Mutating an antibody Fv against a Fic family protein

The starting design was an antibody Fv, with heavy (HC) and light (LC) variable domains, modelled on a mostly loop-built surface of a Fic family protein from Limosilactobacillus reuteri. All structures and binding effects here were computed, and only experiments could confirm them.

Target: MKAVKKDGFTVDGIININKSFVYSKEEDPAIPGHLRNSMYNSDDNIAITIDTAGKDHYFPPEVVYKADLQKIIDEFKHSAQTKQDAWLVFAKLAKLQPFQDGNKRTALIAANAAYNVWEKENYLVLPFNELDRAEFTINLMRFYGATDHSAENKAFSKMLELLPNDNEQIYHKHINEPKALNPKTVKLKPLFRNGHKEMRR

Starting design: VH: QITLKESGPTLVKPTQTLTLTCTFSGFSLSTPNTVVSWIRQPPGKALEWLASIDAEDNKFNNPSLKSRLTVTKDTSKNQVVLTMTNMDPVDTATYYCARERLFTVGGTRDSVWGQGTLVTVSS VL: DIQMTQSPSSLSTSVGDRVTITCRASQGVKYSLAWYQQKPGKAPKLLIYAASRLQSGVASRFSGSGSGTDFTFTISSLQPEDVATYFCQQSWDLPRTFGQGTKLEIK

Modelled complex:
């Protein structure tokens, strides 16, 4: 009975997310929603710098097929569909680099569409802390550069450890509320279940 | 192990049509990121790319030869066929087919060539 | 078309010597450059892709560097089996184009 809630997590749904960037002044792919094919269009050739010295690069697939997107979708559908599984959708879509631009943003929106069929208050969010965000990005680059499953899983596990736990997410929402609060009467709820798990940290 | 072998006539008269067949094993042309290409090498000269065909049946021809070239595939026979019309003595070359694997997730690329076949064009 | 120009056209050197071959593209090709080895009467063999990445099964004495328009191929210590013609190939744009080759010989 959830088919309507999952319609946005499809090949066409992922393409339409990137296509929507034609309406955003901040993202400007030359051909929004266009799957890259470097055999036809040299502007579809991309290389991603993966080290701080600028000397090492990840070369994503030169041609992206709809089947490549469908494979990522099917892997999620056949998983336990946990938050971790949705983060793997993010990582794999970002590594695939399907579009000329906006790939990380598309990947995050798509992963949230996959996960948030059930829990609207529990978004996939990047680390709030600037240092944690930087280290998350370093491990995402290691995920890109991995050529075997073991190295890829190691980088992914490290990315998961850097994500905000439920308690950090609740606190961050609280401090952004417009209402003034007395700090001595405000208490963080000790409701984070996943804050103790090794996979988070 | 990937193998490719070019077959066809070794002697062609000017104005005739050349048909070369690439027969391969150890891979499927229906696999994504797989391209079969035709390349030639005139004696003592640089290699020249002629045409390519991919798993989605997209075809790419060298613009300088576009009107003369046709590339087709038969996935069930593991074959790719090059047809080149209006042959001329300057087309005398060794003709190769090659399987290229374009970059995949994981950042690797590959290219494996057949042994080549010499085609002489003379009157 | 992107023209690929190699230098030198031929090279004769001794076993154990360092060999350097250059390739210049008429337009920027970023990292889309490969190096091939071709022995007489044999098919070309891919040694290096993406300007600097060693193909599986290729000896570590072979290396490549560069980006954009200027590329270098190096053999750190020449071996007898390295006698061949070496050429670069760009895959940035169609038509894919090859350098004219460098013939490497041992004195």
């Amino acid at each position: 009975m959830k088919a309507v809630k999952k319609d946005g997590f499809t090949v066409d749904g992922i393409i339409n997310i990137n296509k929507s960037f034609v309406y955003s002044k901040e993202e400007d792919p030359a051909i929004p929603g266009h799957l890259r094919n470097s055999m036809y269009n040299s502007d579809d050739n991309i290389a991603i710098t993966i080290d701080t010295a600028g000397k090492d690069h990840y070369f994503p697939p030169e041609v992206v097929y709809k089947a490549d997107l469908q494979k990522i979708i099917d892997e999620f559908k056949h998983s336990a569909q946990t938050k971790q599984d949705a983060w793997l959708v993010f990582a794999k879509l970002a590594k695939l680099q399907p579009f000329q631009d906006g790939n990380k943003r598309t990947a995050l929106i798509a992963a949230n569409a996959a996960y948030n069929v059930w829990e609207k208050e529990n978004y996939l969010v990047l680390p709030f802390n600037e240092l944690d965000r930087a280290e998350f990005t370093i491990n995402l680059m290691r995920f890109y550069g991995a050529t075997d499953h073991s190295a890829e899983n190691k980088a992914f596990s490290k990315m998961l450890e850097l994500l905000p736990n439920d308690n950090e997410q609740i606190y961050h929402k609280h401090i952004n509320e417009p209402k003034a609060l007395n700090p001595k009467t405000v208490k963080l709820k000790p409701l984070f279940r996943n804050g103790h798990k090794e996979m988070r940290r | 192990q990937i193998t490719l072998k070019e077959s066809g006539p070794t002697l062609v008269k000017p104005t005739q049509t050349l048909t070369l067949t690439c027969t391969f094993s150890g891979f499927s042309l229906s696999t994504p990121n797989t391209v079969v290409s035709w390349i030639r090498q005139p004696p003592g000269k640089a290699l020249e790319w002629l045409a390519s065909i991919d798993a989605e049946d997209n075809k790419f021809n060298n613009p300088s030869l576009k009107s003369r070239l046709t590339v087709t595939k038969d996935t069930s026979k593991n074959q790719v066929v090059l047809t080149m019309t209006n042959m001329d003595p300057v087309d005398t070359a060794t003709y190769y087919c090659a399987r290229e694997r374009l970059f995949t997730v994981g950042g690797t690329r590959d290219s494996v060539w057949g042994q080549g076949t010499l085609v002489t064009v003379s009157s | 078309d992107i023209q690929m120009t190699q230098s030198p056209s031929s090279l004769s050197t001794s076993v154990g010597d360092r060999v350097t071959i250059t390739c210049r593209a008429s337009q920027g090709v970023k990292y889309s450059l490969a190096w091939y080895q071709q022995k007489p009467g044999k098919a070309p063999k891919l040694l290096i892709y993406a300007a600097s990445r060693l193909q599986s099964g290729v000896a570590s004495r072979f290396s490549g560097s560069g980006s954009g328009t200027d590329f270098t191929f190096t053999i750190s210590s020449l071996q007898p089996e390295d006698v061949a013609t070496y050429f670069c190939q760009q895959s940035w744009d169609l038509p894919r184009t090859f350098g004219q080759g460098t013939k490497l010989e041992i004195k």

Numbering is sequential along each chain, and binder residues carry HC or LC. In CDR-H3, HC L102, F103, V105 and R109 lay along target F59 to V63, while CDR-H2 met target M39, Y40 and Y65. LC Y31, A50 and R53 gathered around target F59, and CDR-L3 reached target M39, S42 and N45. Each step was compared with the incumbent, the best design so far.

With HC N33→G, binding was predicted to be compromised. This CDR-H1 asparagine had only grazed target V63 and Y65, and the mutant could not be placed reliably, so the contacts did not explain the loss.

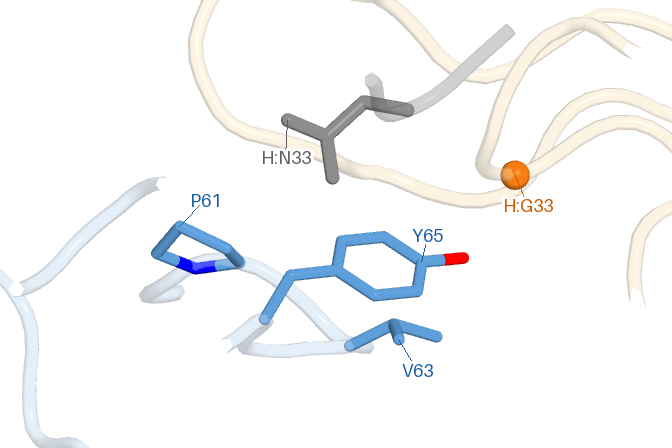
HC N33→G near target P61, V63 and Y65, with the old side chain gray, the new residue orange and the target's residues blue. The close-ups each come from a single predicted structure, whose polar contacts are dashed; the description keeps to bonds found in a majority of the models.

Predicted affinity after LC Y31→L stood far below the incumbent's. The CDR-L1 tyrosine had hydrogen-bonded to target H57 and rested against both it and target F59. Leucine gave no dependable binding mode, probably because it lacks both the ring and the hydroxyl.

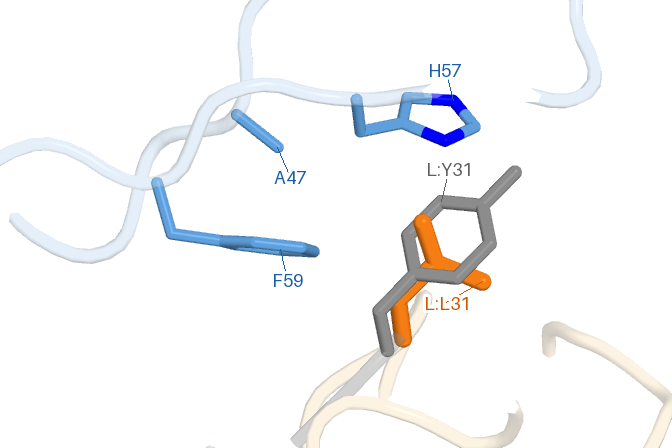
LC Y31→L with target A47, H57 and F59.

For HC F103→N, the computed call was greatly weakened binding. The phenylalanine had lain against target F59, P61 and E62, bonding to the last through its backbone. The mutant's position was uncertain; a short polar amide presumably made a poor substitute for that nonpolar surface.

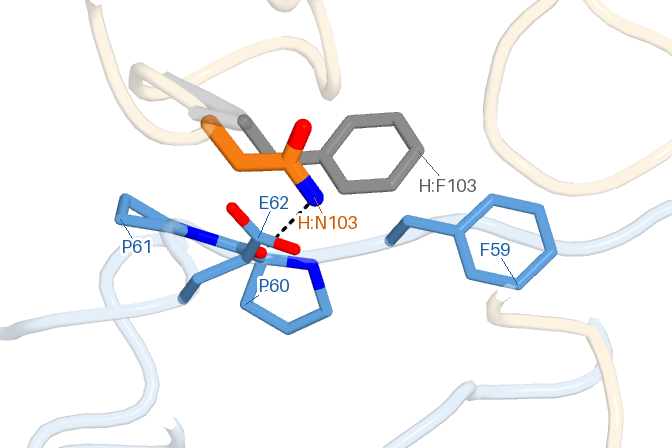
HC F103→N with target F59, P60, P61 and E62.

Mutant HC N58→L showed diminished binding in the prediction. In CDR-H2, the asparagine had touched target Y40 and hydrogen-bonded to it. A leucine side chain cannot form that bond, which may be why no convincing complex emerged.

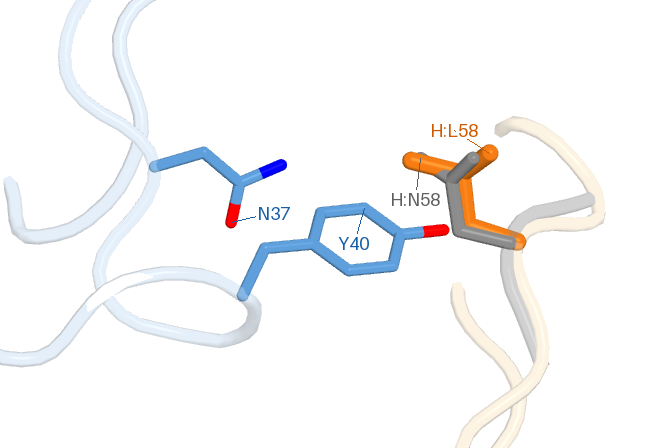
HC N58→L with target N37 and Y40.

Consider HC F103→M. It helped predicted binding and became the incumbent. Methionine kept the packing on target F59 and E62, gave up target P61, and added a backbone-to-backbone hydrogen bond with target E62. Elsewhere, the HC N33 backbone bonded to target Y65, and LC Y31 reached target A47. A flexible side chain that was still hydrophobic may have let the loop settle better.

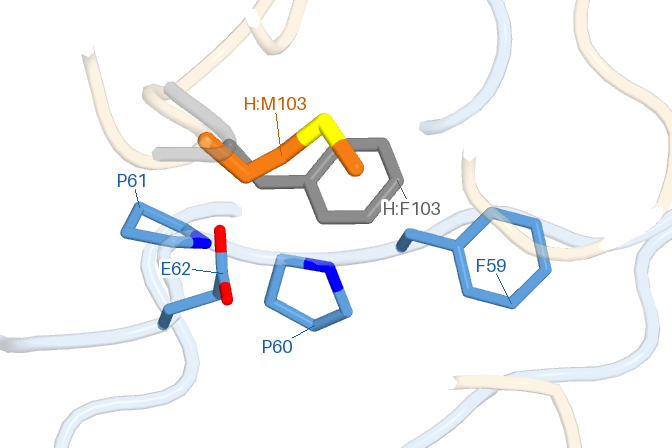
HC F103→M with target F59, P60, P61 and E62.

Once LC R96→W was added, binding was expected to improve, and the mutation was carried forward. Both side chains at this CDR-L3 position touched target M39, but an indole ring plausibly suited methionine better than a charged group did. HC M103 also gained target P60 and P61, and the HC V105 backbone bonded to target Y58.

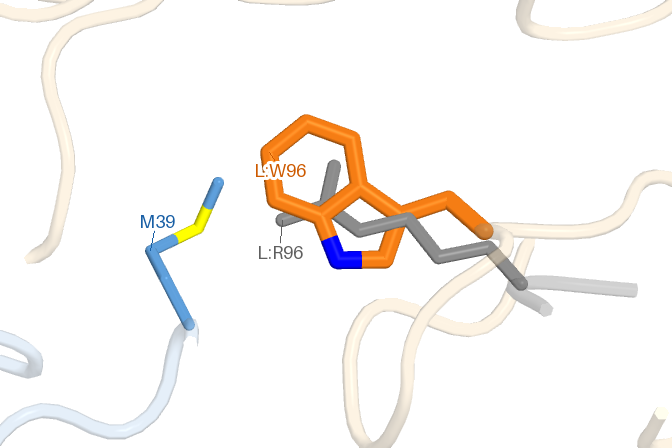
LC R96→W with target M39.

Modelled affinity after LC W92→F stood above the incumbent's, so this mutation was kept too. The smaller CDR-L3 ring still lay against target S42 and N45, and LC K30 gained a hydrogen bond to the target N45 backbone. Meanwhile, HC L102 lost target V63, HC M103 lost target P60, and HC V105 lost its bond to target Y58. Phenylalanine may have fitted more easily, though these mixed changes left the cause unclear.

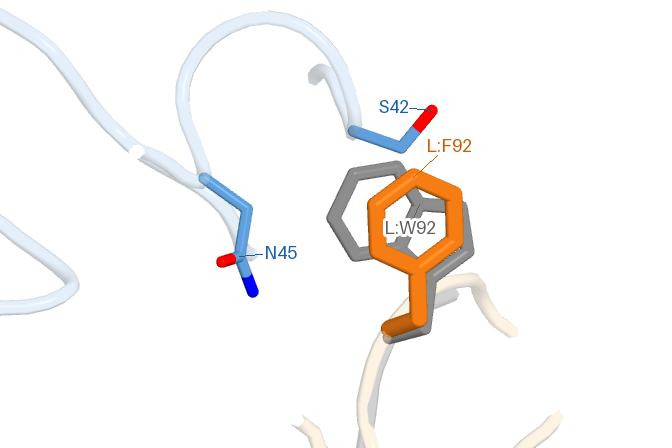
LC W92→F with target S42 and N45.

The prediction for HC N58→D was much weaker binding than the incumbent's. The hydrogen bond and packing with target Y40 gave way to an unsettled complex. Aspartate keeps asparagine's shape but adds charge and loses the side-chain donor. Together with the leucine result, this suggested a need for the neutral amide.

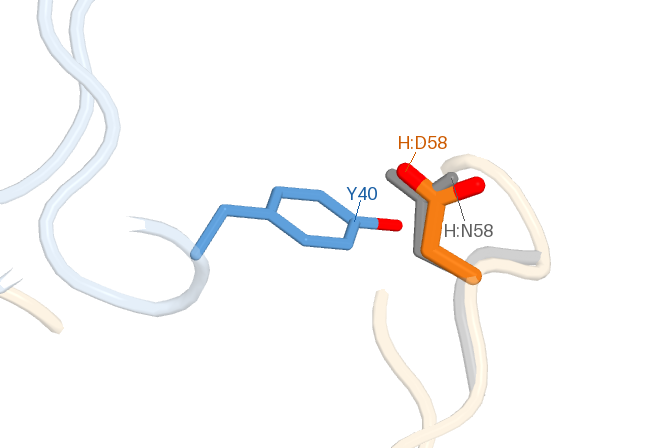
HC N58→D laid onto the earlier design's pose, with target Y40.

Mutant HC L102→K had sharply diminished computed binding. The CDR-H3 leucine had sat against target M39 and E62, whereas the lysine variant found no reliable placement. Despite the nearby glutamate, this position seemed to favor nonpolar packing over an opposite charge.

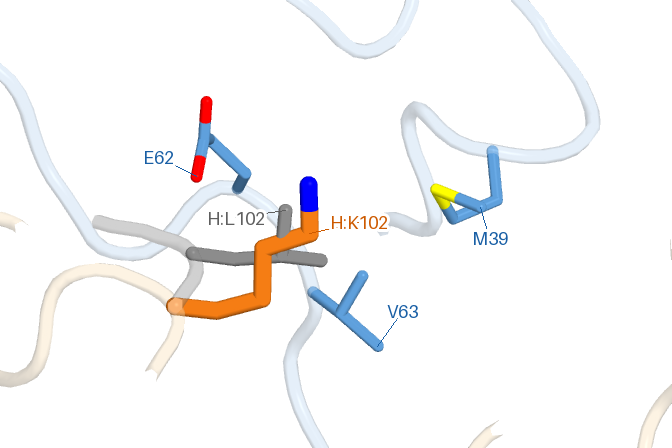
HC L102→K with target M39, E62 and V63.

Take HC E56→R. It badly hurt predicted binding. The CDR-H2 glutamate had leaned on target Y65, and arginine left the complex poorly defined. Extra length or reversed charge could have been responsible, but the contact did not reveal which.

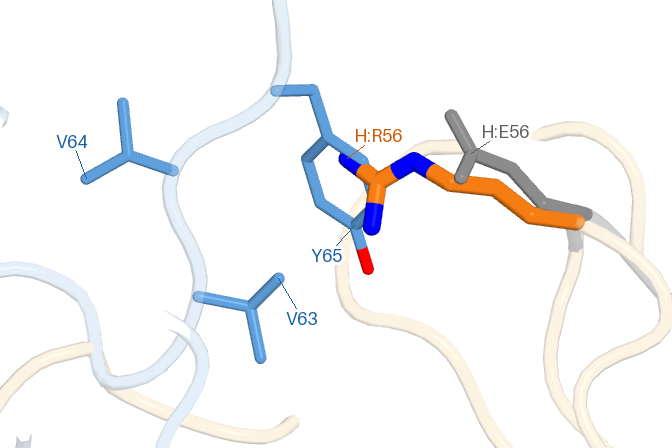
HC E56→R laid onto the earlier design's pose, with target V63, V64 and Y65.

With HC F60→Y, binding was predicted to be essentially untouched, and the incumbent stayed. The CDR-H2 ring still covered target M39 and Y40, and the tyrosine added a hydrogen bond to target N37. Target Y65 traded its bond with the HC N33 backbone for bonds with HC D54 and the HC P32 backbone, while HC L102 regained target V63. Extra hydrogen bonds need not help, perhaps because they replace bonds to water.

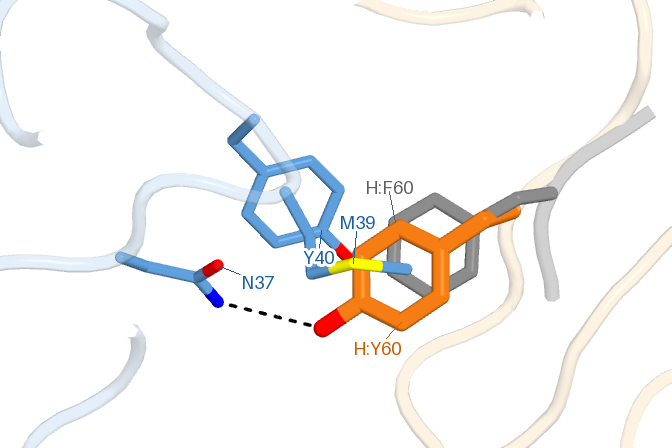
HC F60→Y with target N37, M39 and Y40.

Computed affinity after HC N33→I fell far below the incumbent's. The asparagine had bonded to target Y65 through its backbone, and the mutant had no trustworthy arrangement. Isoleucine has the same backbone atoms, so its branched, nonpolar side chain may have disturbed the loop's shape.

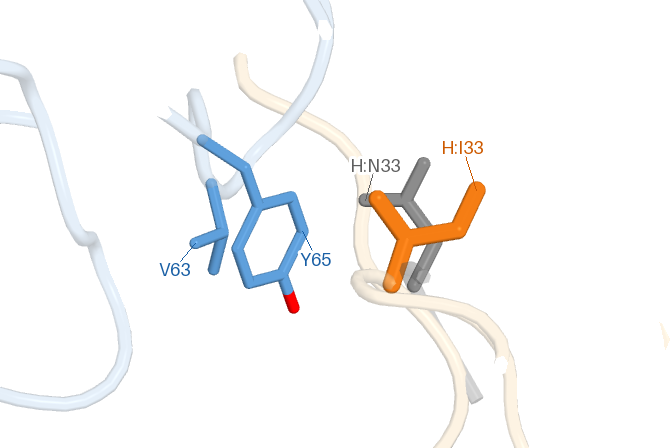
HC N33→I laid onto the earlier design's pose, with target V63 and Y65.

For LC K30→D, the modelled verdict was severely weakened binding. The CDR-L1 lysine had hydrogen-bonded to the target N45 backbone. Aspartate is shorter, negative and unable to donate such a bond, a likely reason why its complex remained uncertain.

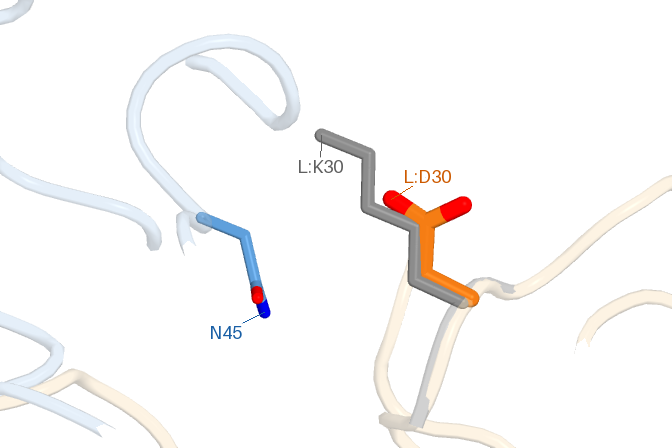
LC K30→D laid onto the earlier design's pose, with target N45.

Mutant HC N33→L showed greatly diminished predicted binding. Where asparagine had made its backbone bond to target Y65, leucine yielded no clear binding mode. With glycine and isoleucine also losing, the small polar side chain seemed to matter, possibly by supporting CDR-H1.

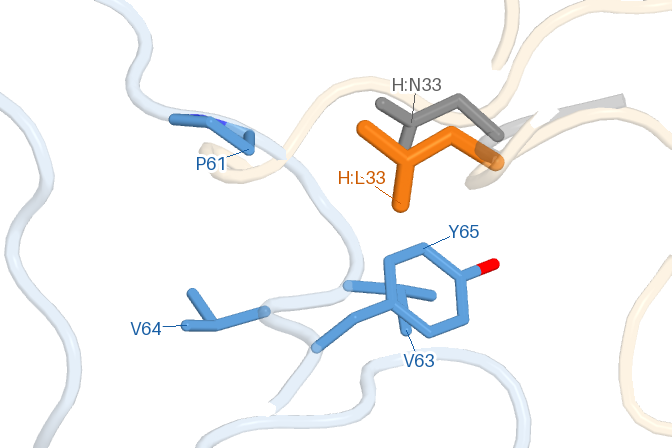
HC N33→L with target P61, V63, V64 and Y65.

Consider HC R109→G. It hurt modelled binding. Arginine had packed against target E62 and formed a salt bridge with it, while glycine made no lasting contact. LC L94 also lost touch with target M39. Removing the charge pair was the likeliest cause.

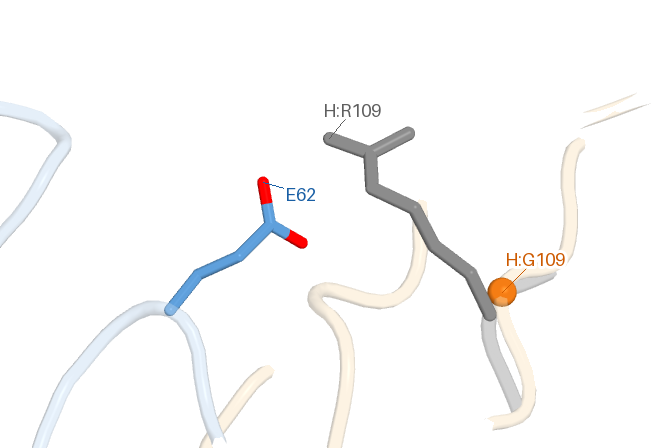
HC R109→G with target E62.

With the reversion LC W96→R, binding was expected to suffer. Arginine still touched target M39, as tryptophan had, but LC L94 no longer did. This supported the inference that the methionine favored an aromatic neighbor.

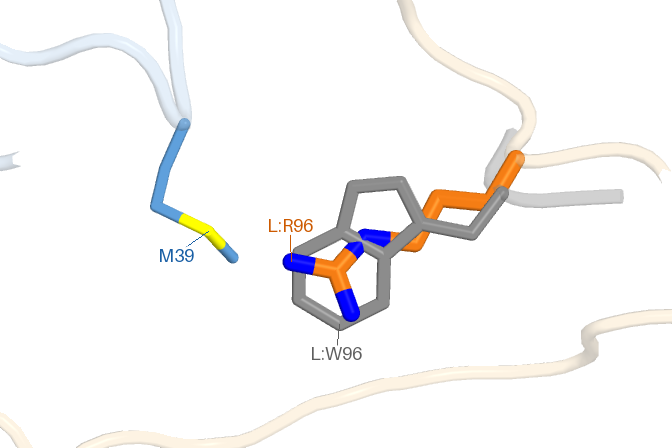
LC W96→R with target M39.

The best design overall was HC F103→M + LC R96→W + LC W92→F. Its interface was modelled with confidence, and its predicted binding was far better than the starting design's.

Final design: VH: QITLKESGPTLVKPTQTLTLTCTFSGFSLSTPNTVVSWIRQPPGKALEWLASIDAEDNKFNNPSLKSRLTVTKDTSKNQVVLTMTNMDPVDTATYYCARERLMTVGGTRDSVWGQGTLVTVSS VL: DIQMTQSPSSLSTSVGDRVTITCRASQGVKYSLAWYQQKPGKAPKLLIYAASRLQSGVASRFSGSGSGTDFTFTISSLQPEDVATYFCQQSFDLPWTFGQGTKLEIK

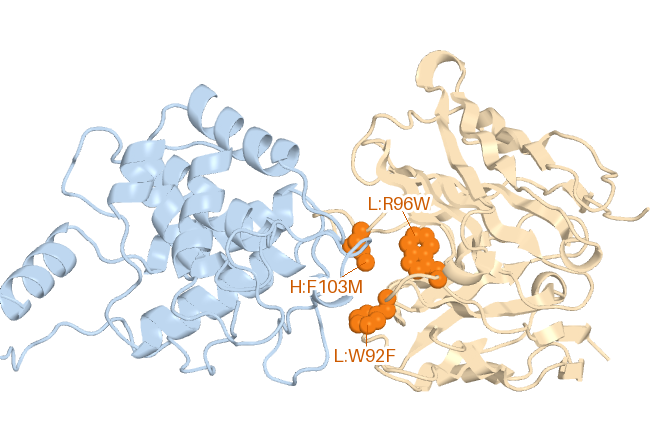
The whole final complex, with the target pale blue, the binder pale orange and the side chains that differ from the start as orange spheres.

The predictions favored nonpolar packing of the appropriate shape: methionine at HC 103 against target F59 and E62, leucine at HC 102 and tryptophan at LC 96 against target M39, and phenylalanine at LC 92 against target S42 and N45. Either phenylalanine or tyrosine served at HC 60. They also favored specific polar partners: HC R109 for target E62, HC N58 for target Y40, LC Y31 for target H57, LC K30 for the target N45 backbone, and HC N33 and E56 beside target Y65. They argued against polar or charged replacements at HC 102, HC 103 and LC 96, charge reversals at HC 56 and LC 30, stripping the HC 109 side chain, and trading away LC Y31 or the asparagines at HC 33 and HC 58.